Target, an MYB52-like transcription factor from Pentapetalae (possibly a single domain): MCTRGHWRPSEDEKLRELVEQYGPHNWNAIAEKLQGRSGKSCRLRWFNQLDPRINRSPFTEEEEERLLASHRIHGNRWSVIARLFPGRTDNAVKNHWHVIMARRSRESRI

Starting design, a 76-residue minibinder: SAEAHWYEYRIRKIAEDEPGISDDELEALAAELLANFDDDMVREILRIFEEDEDDEDVKRRAIRVLRRILRRRARQ

The binder's first helix lies across the site, from target P24 and H25, past L44 and F47, to S79, V80 and D90. The following loop and second helix face target R77 and R83. All structures and binding outcomes described here come from computation, not measurement.

## Candidate 1

The mutations are E16->R, E32->Q and E53->K. Binder E16 grazes target R43, E32 forms a salt bridge with target R83, and binder E53 has no steady contact. Predicted binding is much weaker, and no reliable pose emerges. Removing acids beside target arginines is a plausible cause, though no mutation is tested separately.

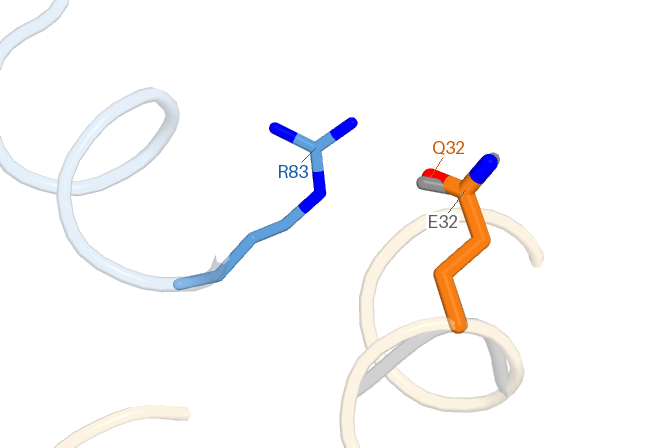
E32->Q near target R83, overlaid on the earlier pose, with the old side chain gray, the new one orange and target residues blue. Throughout, dashed lines are the polar contacts of just the one model drawn; the text counts only contacts that most of the models share.

## Candidate 2

E18->K reverses the charge of a loop residue that packs against target R77 and V80 and pairs with R77. Predicted affinity decreases sharply, leaving the pose uncertain. Lysine probably turns attraction to R77 into repulsion.

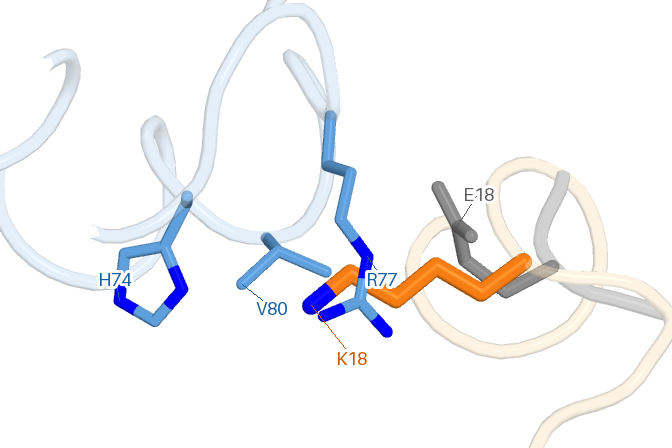
E18->K overlaid on the earlier pose, with target H74, R77 and V80.

## Candidate 3

E3->A shortens a first-helix residue that only brushes target R53. The change is predicted to be severely damaging, and the binder cannot be placed reliably. So slight a contact does not explain this, although the negative charge may matter near a basic target.

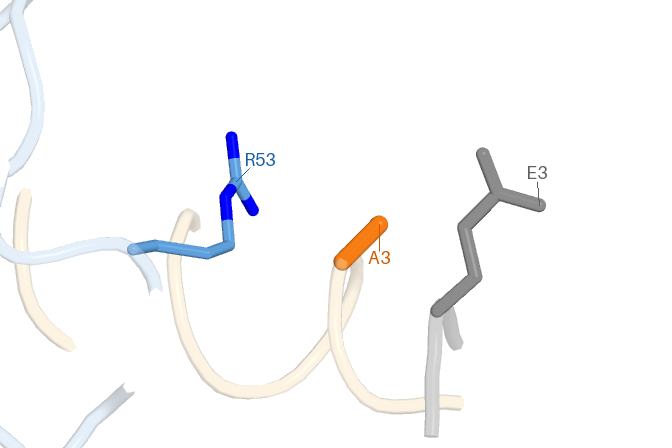
E3->A beside target R53.

## Candidate 4

This candidate combines H5->L, Y9->E and K13->Y. Binder H5 rests on target P24 and H25 and hydrogen-bonds to the P24 backbone. Y9 packs against target L44 and F47 and hydrogen-bonds to N48, while K13 pairs with target D90. The modelled interface deteriorates greatly, with no dependable pose. Placing an acid against a hydrophobic patch and losing polar contacts could both contribute.

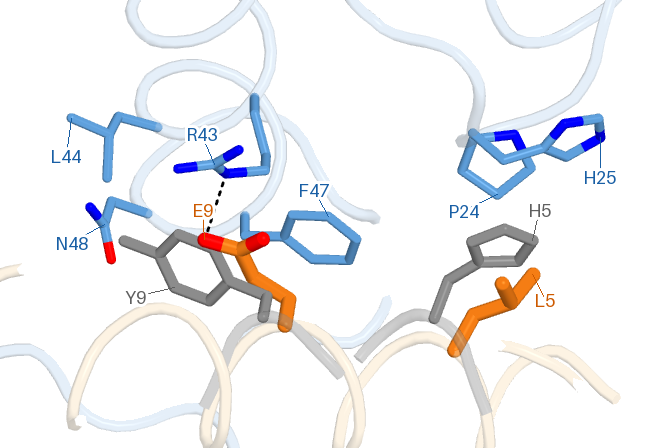
Y9->E and H5->L with target P24, H25, L44, F47 and N48.

## Candidate 5

A2->G removes a methyl group near the binder's N terminus, in marginal contact with target R53. It is expected to enhance affinity, and the candidate becomes the incumbent. G2 remains marginal, but binder R10 gains packing against target R83, and K13 against target L44. A more flexible helix end may let the helix settle closer.

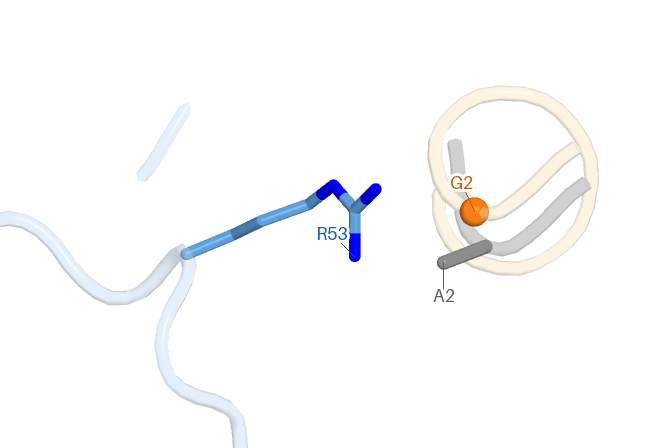
A2->G beside target R53.

## Candidate 6

A30->L enlarges a second-helix residue with no steady target contact. Predicted binding is weaker. L30 also stays off the target, while binder W6 gains packing against target R53. These contacts do not account for the decrease.

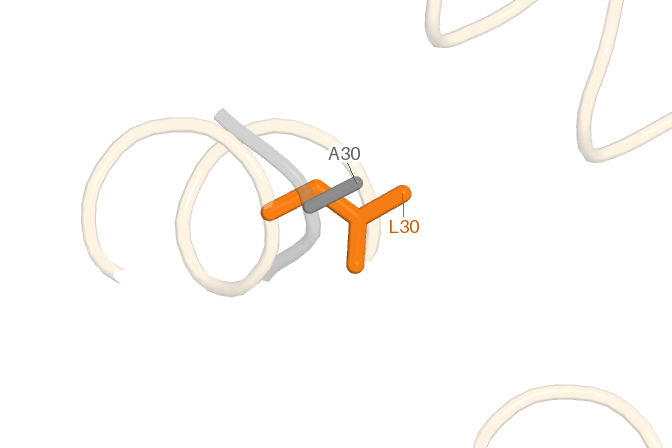
A30->L, with no target residue close enough to draw.

## Candidate 7

H5->Y accompanies A30->L and M41->A. Of the original residues, only H5 makes steady contact, at target P24 and H25. The modelled interface improves, and all three mutations enter the incumbent. Y5 keeps the packing but hydrogen-bonds to target H25 instead of the P24 backbone, and binder W6 reaches target P86. Since A30->L alone is unfavorable, the gain plausibly involves the other mutations or the combination.

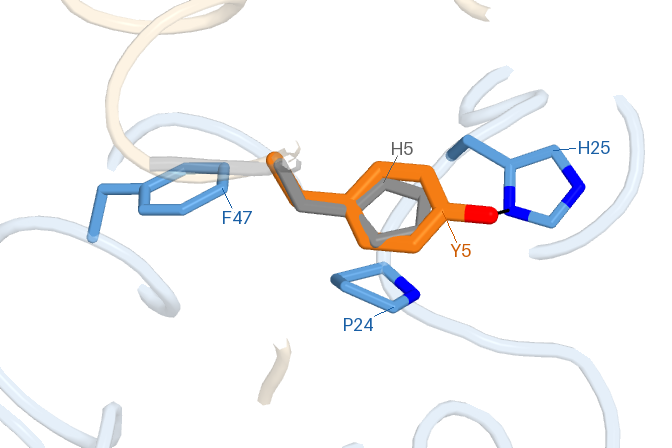
H5->Y with target P24, H25 and F47.

## Candidate 8

K13->A, E16->K and E25->V replace binder residues that form salt bridges with target D90, R43 and R77, respectively. Together they are expected to reduce affinity greatly, and no convincing pose results. Lost charge pairing is the likely reason, perhaps compounded by lysine facing R43.

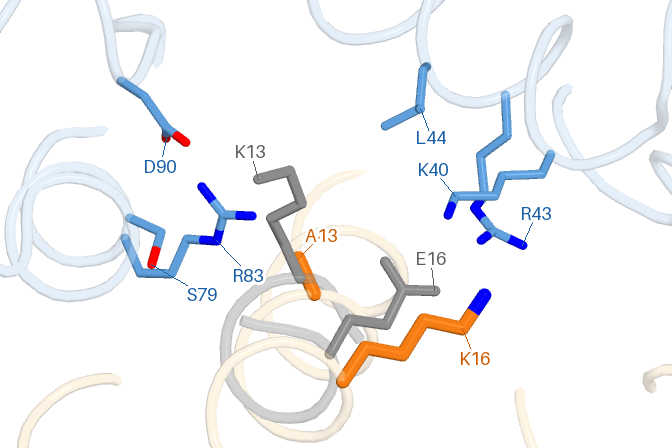
K13->A and E16->K among target residues including R43, L44 and D90.

## Candidate 9

The mutations are Y5->N, K13->L and D52->S. Y5 covers target P24 and H25, K13 pairs with target D90, and D52 lightly contacts target N26. Predicted affinity falls steeply, and the binder's position is unresolved. Asparagine offers less packing surface and leucine cannot form a salt bridge, but their individual effects are unknown.

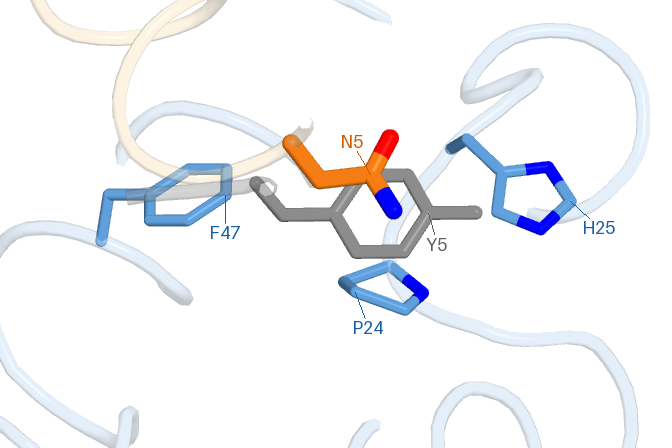
Y5->N with target P24, H25 and F47.

## Candidate 10

G2->A, Y5->H and L30->A restore starting residues. G2 grazes target R53, Y5 packs and hydrogen-bonds at target H25, and L30 lies off the interface. Predicted binding is much weaker. H5 regains its bond to the target P24 backbone, but binder R10 loses a salt bridge with target D90. The reversions may jointly shift the first helix.

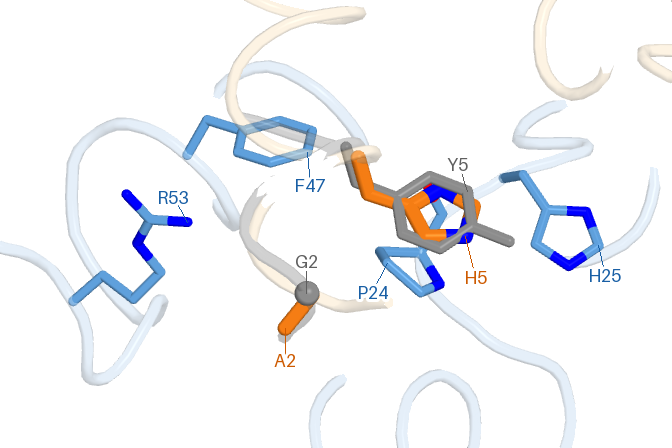
Y5->H and G2->A with target P24, H25, F47 and R53.

## Candidate 11

W6->Y substitutes a smaller aromatic for the tryptophan resting on target P86. This is predicted to be damaging. Y6 packs against target F47 and R53 and hydrogen-bonds to the G87 backbone, while binder R10 loses its packing on target R83 and its salt bridge with D90. The larger ring may hold the helix in a position that suits R10.

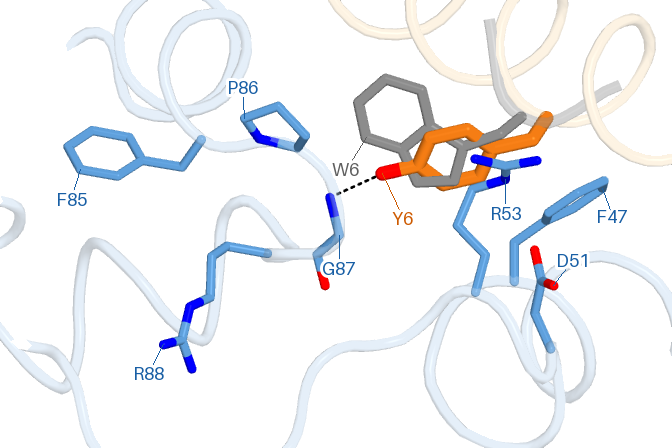
W6->Y with target F47, R53, P86 and G87.

## Candidate 12

R12->Y, D17->E and V58->I are made together. R12 packs against target R43 despite their like charges, D17 hydrogen-bonds to target S79 near the acidic D90, and V58 has no steady contact. The modelled interface deteriorates severely, yielding no trustworthy pose. The longer glutamate may fit S79 poorly, or tyrosine may crowd R43; the cause is not isolated.

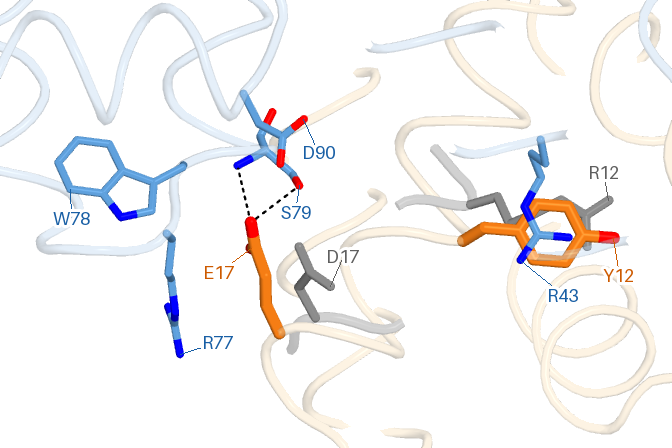
D17->E and R12->Y among target residues including R43, S79 and D90.

## Candidate 13

I11->A trims a first-helix residue that makes no steady target contact. Predicted affinity increases, so A11 joins the incumbent. Binder W6 moves from target P86 to D51, R53 and I54. Y5 loses its hydrogen bond to target H25, and R10 its packing on target A82. The benefit is presumably indirect, perhaps through alanine's helix preference or altered packing within the binder.

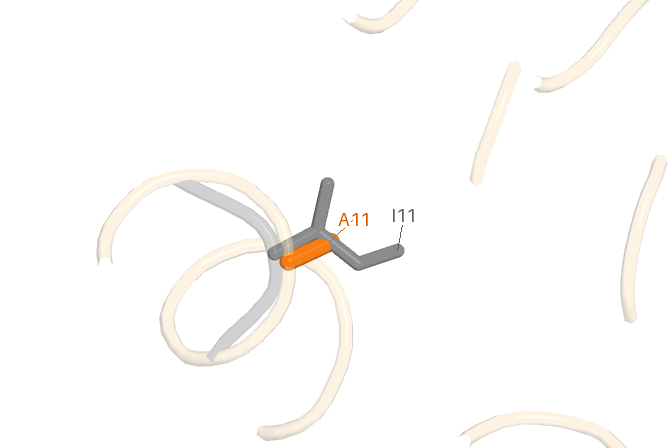
I11->A, with no target residue near enough to show.

## Candidate 14

This candidate carries L29->I, E50->L and K59->R. L29 packs against target V80 and R83, whereas E50 and K59 lack steady contacts. The set is predicted to be advantageous and is carried forward. I29 keeps the same partners, and binder W6 shifts from target D51, R53 and I54 to R83, F85 and P86. Subtle repacking may be responsible, but no single mutation can be credited.

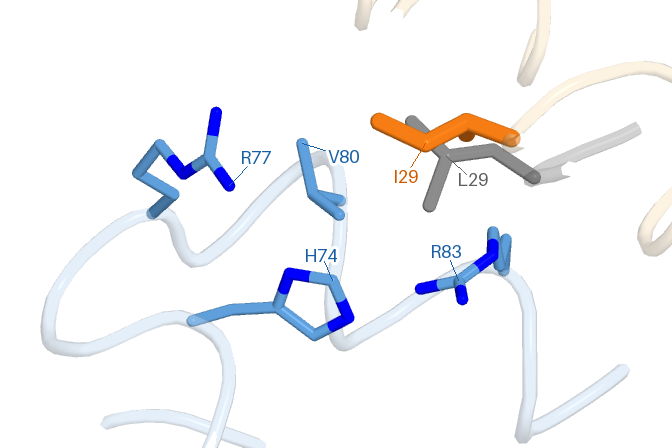
L29->I with target H74, R77, V80 and R83.

## Candidate 15

I21->M alters a loop residue at the fringe of target R77. The mutation is predicted to be tolerated, with essentially no change, and the incumbent stays. M21 only grazes target R77 and V80, consistent with a peripheral role. Binder Y5 gains packing on target F47, and W6 swings back toward target D51 and R53.

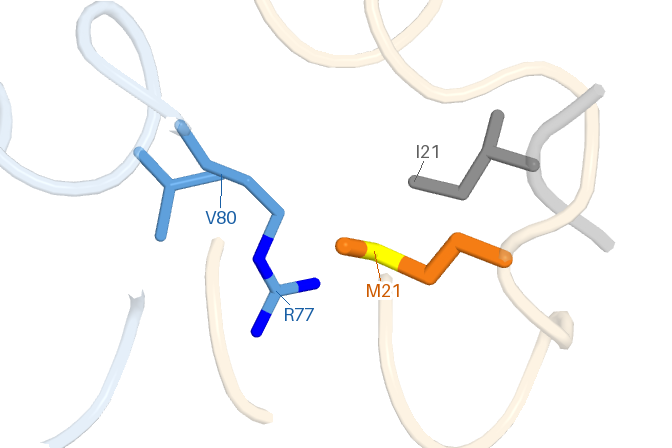
I21->M with target R77 and V80.

## Candidate 16

Y5->H, now alone, replaces the tyrosine packed against target P24 and H25. Predicted affinity decreases, so Y5 is retained. H5 keeps those partners and bonds to the P24 backbone, and binder E18 regains its salt bridge with target R77. However, binder I29 loses packing on target R83, and binder E51 loses a hydrogen bond to the target N26 backbone. Tyrosine's larger ring probably seats the binder better.

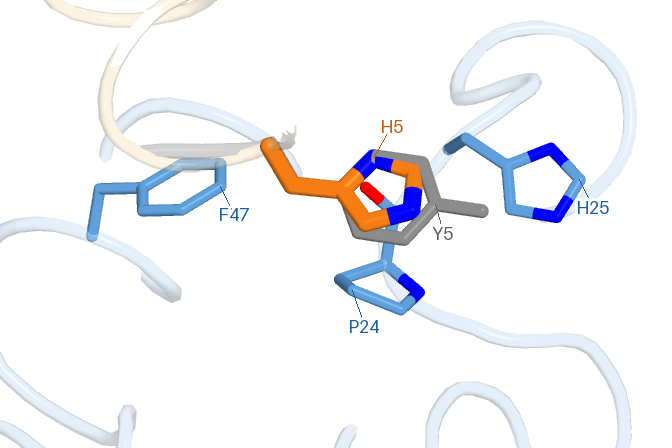
Y5->H with target P24, H25 and F47.

## Final design and interface preferences

The best design overall is candidate 14: SGEAYWYEYRARKIAEDEPGISDDELEAILAELLANFDDDAVREILRIFLEDEDDEDVRRRAIRVLRRILRRRARQ

It carries A2->G, H5->Y, I11->A, L29->I, A30->L, M41->A, E50->L and K59->R. Its modelled pose is confident, and predicted binding is much stronger than at the start.

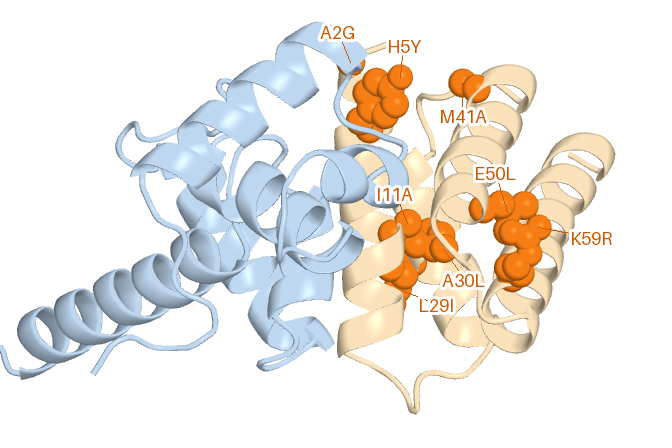
The final complex, with the target pale blue, the binder pale orange and side chains that differ from the start as orange spheres.

The predictions favor large aromatics along the first helix: tyrosine over histidine at position 5, against target P24 and H25, and tryptophan over tyrosine at 6. Binder Y9 covers target L44 and F47, while I14, I29 and L33 supply aliphatic packing around target V80 and R83. Small residues are preferred at binder positions 2 and 11.

The modelled interface also relies on complementary polar groups. Binder R10 and K13 pair with target D90, and binder E16, E18, E25 and E32 face target R43, R77 and R83. Binder D17 hydrogen-bonds to target S79, and binder E51 and D52 engage target H25 through N28. Support for most of these comes from contacts or combined mutations, so their individual importance is uncertain.

The predictions argue most directly against lysine at binder position 18 and alanine at 3. More broadly, they disfavor removing acids near the target's arginines or shrinking the first helix's aromatic side chains.